User: How does this starting design, an 84-residue minibinder, sit on its target, a SPOR domain-containing protein from Oceanospirillales?

Starting design: SSKELLKAIKKSTENLKKIAKKAKTIRHAKRIMDNVNEVLFVVKQHGFTGKDEKKEAKKLKKELKKILKKLDKTIKKLKKKKKQ

Target: MRWILLILLLANGVFFSYQWYLESRVVDYRPEVVTNSAGQGERLLLLSEEQGLRAKPRQAVAETAASTVAGAGEMCVYLGPFQAAETAETLHQRLMALSVKGEVEVVKVAGEPDFWVFMRPLVSREEALRQLKELQRQKIDSFVVTQGEMKNGISLGLFTQRTSAESVLKRMQSAGYKAEMKLIERYRDEFWVTVPDAEARRVGDGVWEKIALDYQFIEKEQNLCKAVASAQ

A model of the two together, with the target as the first chain:
Amino acid sequence: MRWILLILLLANGVFFSYQWYLESRVVDYRPEVVTNSAGQGERLLLLSEEQGLRAKPRQAVAETAASTVAGAGEMCVYLGPFQAAETAETLHQRLMALSVKGEVEVVKVAGEPDFWVFMRPLVSREEALRQLKELQRQKIDSFVVTQGEMKNGISLGLFTQRTSAESVLKRMQSAGYKAEMKLIERYRDEFWVTVPDAEARRVGDGVWEKIALDYQFIEKEQNLCKAVASAQ
Amino acid sequence: SSKELLKAIKKSTENLKKIAKKAKTIRHAKRIMDNVNEVLFVVKQHGFTGKDEKKEAKKLKKELKKILKKLDKTIKKLKKKKKQ
């Protein structure tokens, strides 16, 4: 009796750990359509990234800074993009050493999409697990979707190349499965050093040219500072 | 105050118009468009109550939409040049 209970507890623990492992391998995504500026839709990125983002409201931070009225309608020089925060911070510190005040800003940018191959939700989790076992018996890489609108569906893979996804899709459809493919937007962080024009004018063109030589992979752009909407 | 906001919007519109003429890359033009849309959103959301303020806000909205149209043309031109 007691060994049977221990075996059941271990089996449940192993099964739950295996289920959790399968869930960890499924990319949890919310394909929310950002309007015309998918790469610049920071509000939607916050929703898809954290699902509840009191700790990451960069929009609220920008609004707070703008509420001081300083910088309203001002122009900024943008230096970037940097792929790593550390390299942007290095340039930022170099400018600070020259008494040029600026900051490092994070910009979410649309990357190349991923291609998701999947089967629509089955009637229950039990049916999804049965289908998963059959697919894996046939040596087909597959996972049960555990959350979201496609819960109890089967993921057949997330691919970075369209041709790879189409190959899997065609193979599954030829085997009689109702497989589908969907584009998934992928976002990455870019880092920019921003300097108000007033600060940028404190150093001569020679300094900017030396920076351009030292950082040949970045651009120097002018744009509005982010504070216009919250001038108070 | 509504007057301070309107002044900031006017300054932003003038500056955005100026840099829209200088956009030479699709990336830069799109980033300018994002800021124009943000300013336009603020103008639309804020309920200006004064008669003169409403007239000025209407003029700024029209100017911002004109900048968007110019930037869209610039992006289309740059895309065509890149394909050739």
């Amino acid at each position: 009796m007691r060994w049977i209970l221990l075996i059941l507890l271990l089996a449940n623990g192993v099964f739950f750990s295996y289920q959790w492992y399968l869930e960890s391998r499924v990319v949890d995504y919310r394909p929310e359509v950002v309007t015309n500026s998918a790469g610049q839709g920071e509000r939607l990125l916050l929703l898809s990234e954290e699902q509840g983002l009191r700790a990451k409201p960069r929009q609220a931070v920008a609004e707070t800074a703008a509420s001081t009225v300083a910088g309203a309608g001002e122009m900024c020089v943008y230096l970037g993009p940097f792929q790593a925060a550390e390299t942007a911070e290095t340039l930022h510190q170099r400018l600070m050493a020259l008494s040029v005040k600026g900051e490092v800003e994070v910009v979410k940018v649309a990357g190349e999409p991923d291609f998701w191959v999947f089967m629509r939700p089955l009637v229950s989790r039990e049916e999804a697990l049965r289908q998963l076992k059959e697919l894996q018996r046939q040596k087909i890489d597959s996972f049960v979707v555990t959350q979201g609108e496609m819960k109890n569906g089967i993921s057949l893979g997330l691919f970075t190349q369209r041709t790879s996804a189409e190959s899997v899709l065609k193979r599954m459809q030829s085997a009689g499965y109702k497989a589908e493919m969907k584009l998934i937007e992928r976002y990455r962080d870019e880092f920019w050093v921003t300097v108000p024009d007033a600060e940028a004018r404190r150093v001569g063109d020679g300094v900017w040219e030396k920076i351009a030589l030292d950082y040949q992979f970045i651009e120097k752009e002018q744009n509005l500072c982010k504070a216009v909407a919250s001038a108070q | 105050s509504s007057k301070e906001l309107l002044k900031a919007i006017k300054k932003s519109t003038e500056n955005l118009k100026k840099i829209a003429k200088k956009a030479k890359t699709i990336r830069h033009a799109k980033r300018i468009m994002d800021n124009v849309n943000e300013v336009l959103f603020v103008v639309k959301q804020h309920g200006f109550t004064g008669k003169d303020e409403k007239k000025e806000a209407k003029k700024l909205k029209k100017e911002l939409k004109k900048i968007l149209k110019k930037l869209d043309k610039t992006i289309k031109k740059l895309k065509k040049k890149k394909k050739q």

Model: It uses two helices. On the first, S12 and L16 lie against target L224, I19 against target M75, Q222 and N223, and N15 hydrogen-bonds to the backbone of target G73. On the second, H28, R31 and N35 follow the target strand from E221 to L224. All structures and binding outcomes here are computed, not measured.

User: What does N15K+R27M do?

Model: It ranks far worse than the start. Besides its hydrogen bond, binder N15 touches target M75, while binder R27 rests on target P81 and W192 and forms a salt bridge with target E190. The variant cannot be placed reliably, so neither replacement can be singled out.

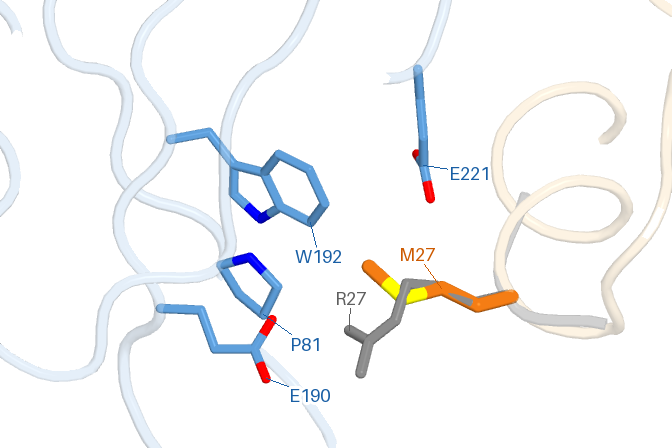
R27M laid onto the earlier pose near target P81, E190, W192 and E221, with the old side chain gray, the new one orange and target residues blue. Only one of the repeated predictions is pictured each time, with dashes for its possible hydrogen bonds; some don't hold up in repeat predictions, and the text doesn't count them.

User: And S12T?

Model: It scores level with the start, so S12 stays. Both side chains meet target L224, and the extra methyl group brings no evident benefit.

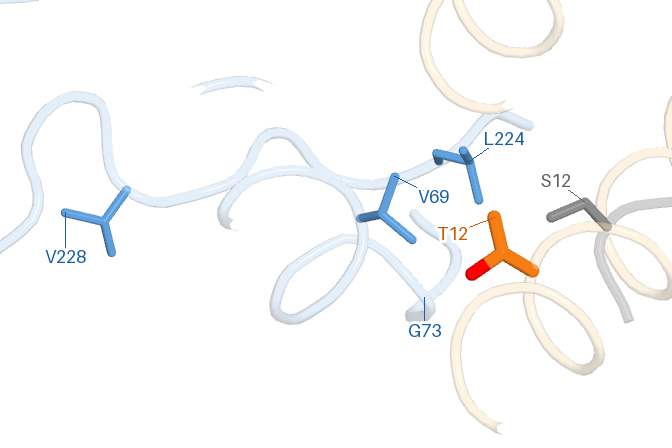
S12T beside target V69, G73, L224 and V228.

User: What about A8V+I32K?

Model: That variant scores far below the start. Binder A8 only grazes target A72 and G73, as binder I32 does target N223, and no dependable pose emerges after the change. A charge replacing a hydrophobic side chain may be disruptive, though this pair cannot establish that.

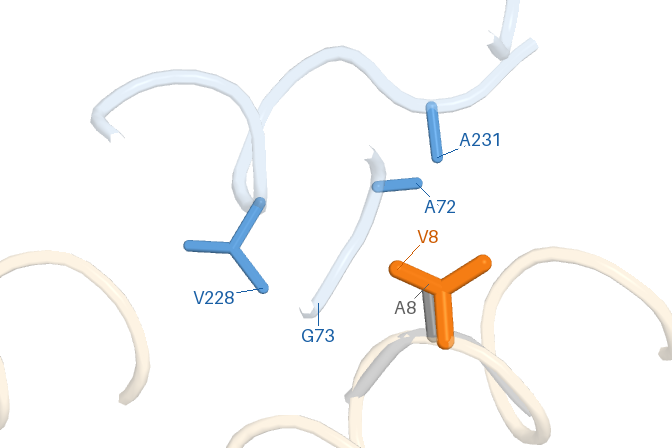
A8V laid onto the earlier pose near target A72, G73, V228 and A231.

User: How does I32N fare alone?

Model: It also ranks far worse than the start, again without a trustworthy pose. Isoleucine's faint contact with target N223 hardly explains this. Position 32 may need a hydrophobic side chain to support the binder's own helix packing.

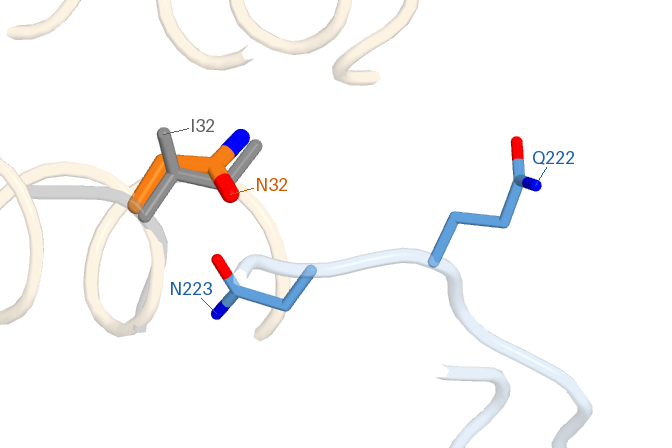
I32N laid onto the earlier pose beside target Q222 and N223.

User: What happens with N35S?

Model: It ranks better and becomes the best design so far. Serine keeps asparagine's hydrogen bond to target N223, while the contact with target L224 drops away in this model. A shorter polar side chain may fit more easily against the strand.

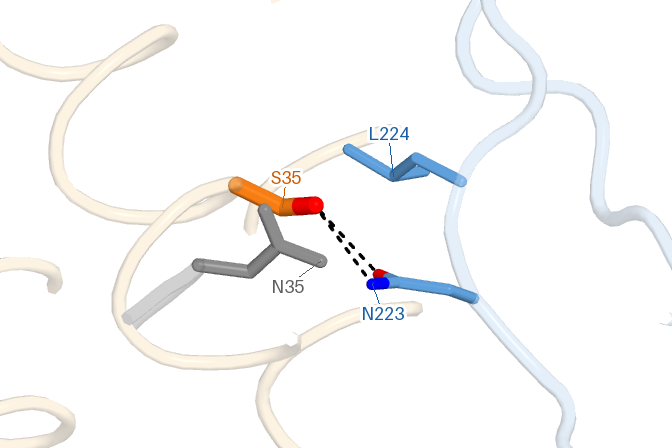
N35S beside target N223 and L224.

User: And adding I32L+F41Y?

Model: This scores above the N35S design, and both replacements carry forward. Binder L32 settles against target N223, although binder I19 loses touch with that residue. Where F41 meets target A62, Y41 also reaches target V61 and A65. Fuller packing at either position could explain the gain.

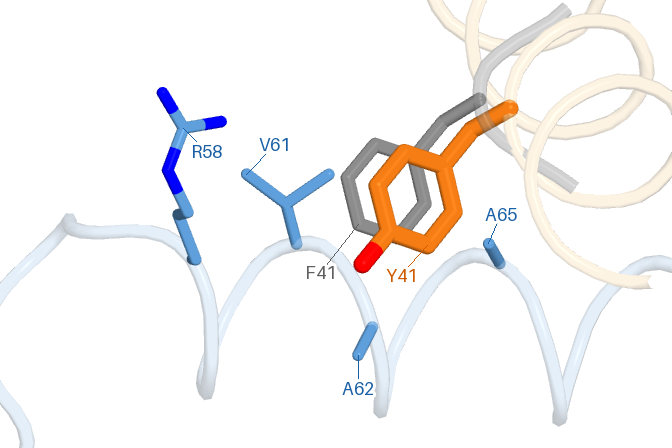
F41Y beside target R58, V61, A62 and A65.

User: What comes of R27Q+R31F?

Model: It ranks far worse than the best design so far. Both arginines lean on target W192, and binder R31 also makes a salt bridge to target E221 and a backbone hydrogen bond to target N223. Phenylalanine cannot supply that charge pairing, which may matter, but the variant has no reliable pose to inspect.

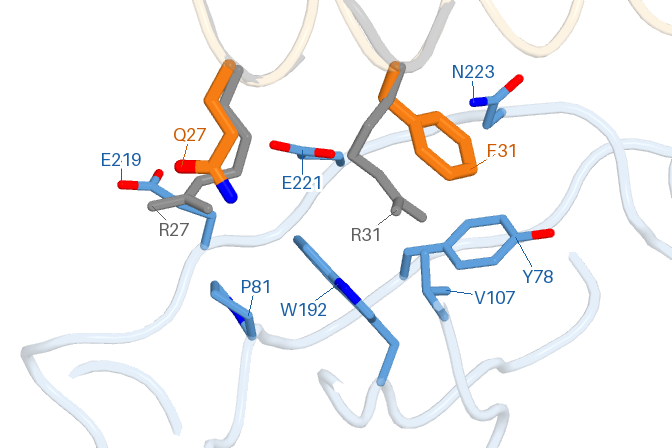
R27Q+R31F laid onto the earlier pose among target Y78, P81, V107, W192, E219, E221 and N223.

User: How about I19M+E38K?

Model: The pair scores below the best design so far. Binder M19 keeps isoleucine's contacts with target M75 and Q222. Binder E38 lies along target T64, A65 and T68, hydrogen-bonding to the last, and pairs with target K226. Lysine instead puts a positive charge near target K226, and the pose shifts. Repulsion and lost packing are plausible causes, though I19M may contribute.

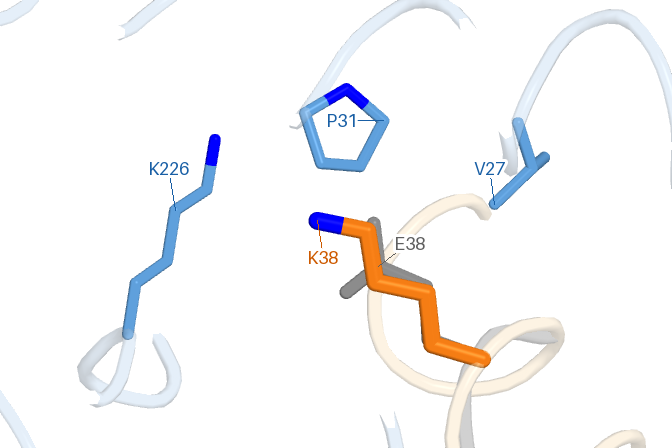
E38K, with the old binder laid onto the new pose, near target V27, P31 and K226.

User: What does A8V+E38I do?

Model: It ranks better, making it the new best design so far. Binder V8 touches target A72, as alanine does. Binder I38 gives up glutamate's hydrogen bond and salt bridge but stays against target T64, A65 and T68. The binder moves, and its Y41 leaves target A62. The methyl groups of that threonine and alanine patch may suit isoleucine, although the credit belongs to the pair. V8's presence here also points to I32K as the likelier problem in A8V+I32K.

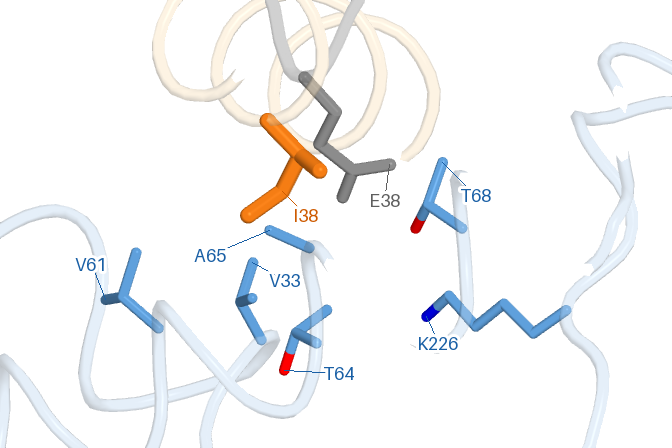
E38I among target V33, V61, T64, A65, T68 and K226.

User: And N15Q+V42S?

Model: Against the best design so far, it ranks worse. Binder Q15 still touches target M75 but loses the hydrogen bond to target G73. Binder V42 rests on target A65 and V69, whereas serine finds no lasting partner. As the pose shifts, binder K11 parts from target G73 and E74, and binder S12 from target L224. Either replacement could be loosening the fit.

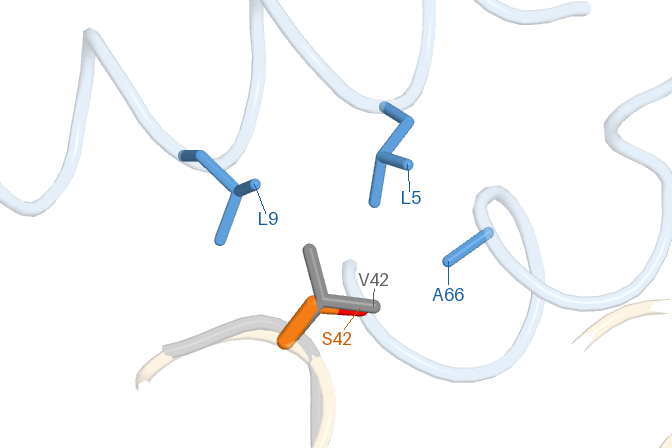
V42S, with the old binder laid onto the new pose, near target L5, L9 and A66.

User: What about N15K+I38A?

Model: It scores below the best design so far. Binder K15 preserves asparagine's contacts and adds a salt bridge to target E74, but binder A38 reaches only target A65, losing target T64 and T68. In the altered pose, binder V8 gains target V69 and binder Y41 regains target A62, while binder K11 loses target G73. Reduced coverage of the target helix seems the likelier cost, though it is not isolated.

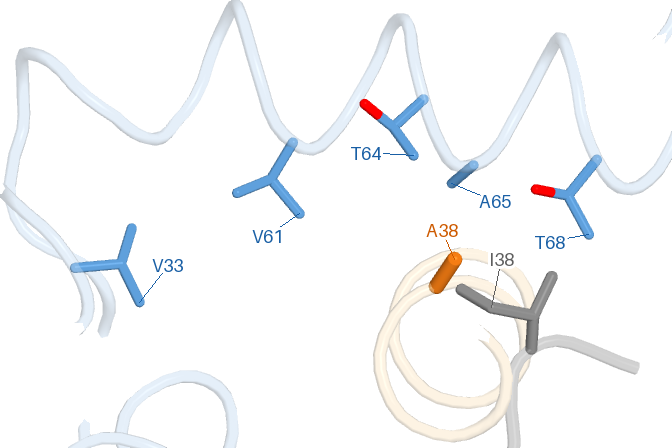
I38A among target V33, V61, T64, A65 and T68.

User: How does R27S fare?

Model: The ranking is essentially unchanged, and R27 stays. Arginine lies against target P81 and W192, while serine merely brushes target E221, so those arginine contacts appear dispensable here.

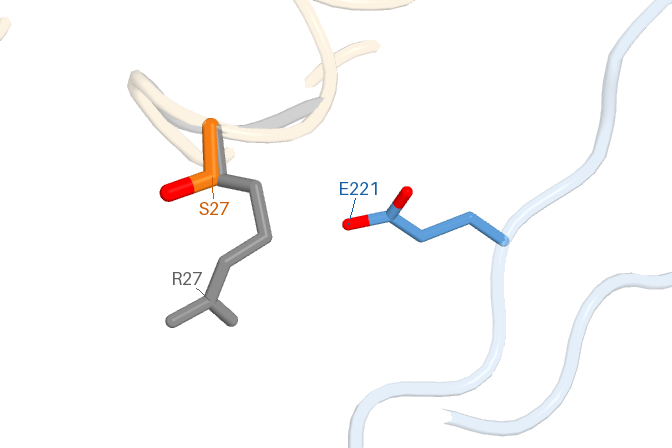
R27S, with the old binder laid onto the new pose, near target E221.

User: And V8Y?

Model: This variant ranks worse than the best design so far. Tyrosine meets target A72 just as valine does, but the binder shifts and its K11 loses target G73. The ring may be too bulky beside this target loop.

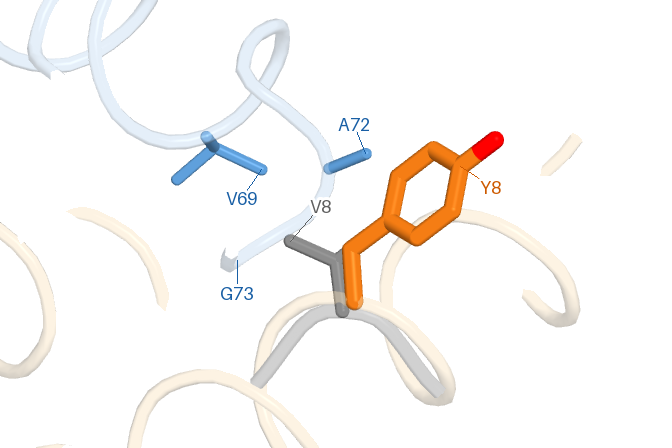
V8Y beside target V69, A72 and G73.

User: What happens with S12A+R27Q?

Model: It scores about even with the best design so far and is not kept. Binder A12 retains serine's contact with target L224, while binder Q27 lets go of target P81 and W192, and the pose shifts. Tolerance of glutamine here suggests that R31F drives the drop with R27Q+R31F, although the surrounding design differs.

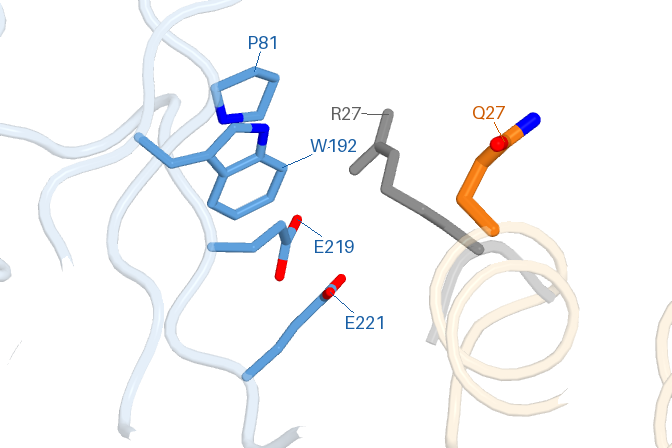
R27Q near target P81, W192, E219 and E221.

User: How about I19V?

Model: It ranks about the same, so I19 remains. Valine reaches target M75 and Q222 as isoleucine does, suggesting that the smaller hydrophobic side chain suffices.

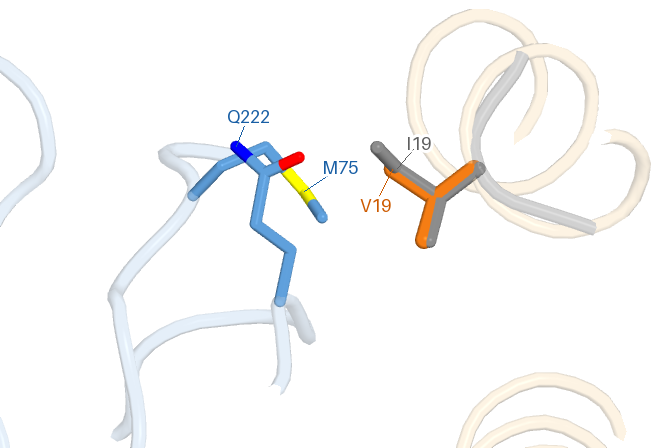
I19V beside target M75 and Q222.

User: Which design is best overall?

Model: The one carrying A8V+I32L+N35S+E38I+F41Y, which ranks far better than the start and has a confidently predicted interface.

Final design: SSKELLKVIKKSTENLKKIAKKAKTIRHAKRLMDSVNIVLYVVKQHGFTGKDEKKEAKKLKKELKKILKKLDKTIKKLKKKKKQ

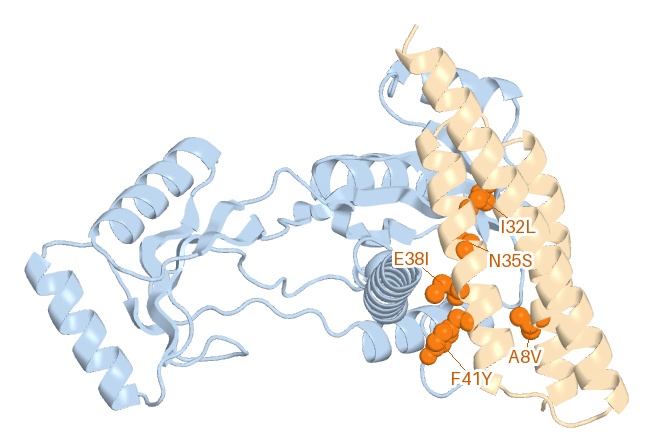
The whole final complex, with the target pale blue, the binder pale orange and side chains that differ from the start as orange spheres.

User: What does this target want from a binder?

Model: The predictions favor nonpolar coverage of the target helix from V61 to V69, supplied by binder L5, I38, V42 and the ring of Y41, with a compact V8 beside target A72. Along the target strand from E221 to L224, they favor polar partners: binder H28 and S35 for hydrogen bonds, and a positive R31 opposite target E221. The binder's hydrophobic L16, I19 and L32 flank these, while its N15 hydrogen-bonds to the backbone of target G73.

On the binder, position 12 tolerates small side chains, 19 accepts valine, and 27 accepts serine or glutamine. The clearest things to avoid are a polar residue at 32 and a bulky ring at 8. With less certainty, because the replacements come in pairs, the predictions also disfavor phenylalanine at 31, lysine or alanine at 38, serine at 42, and longer side chains at 15.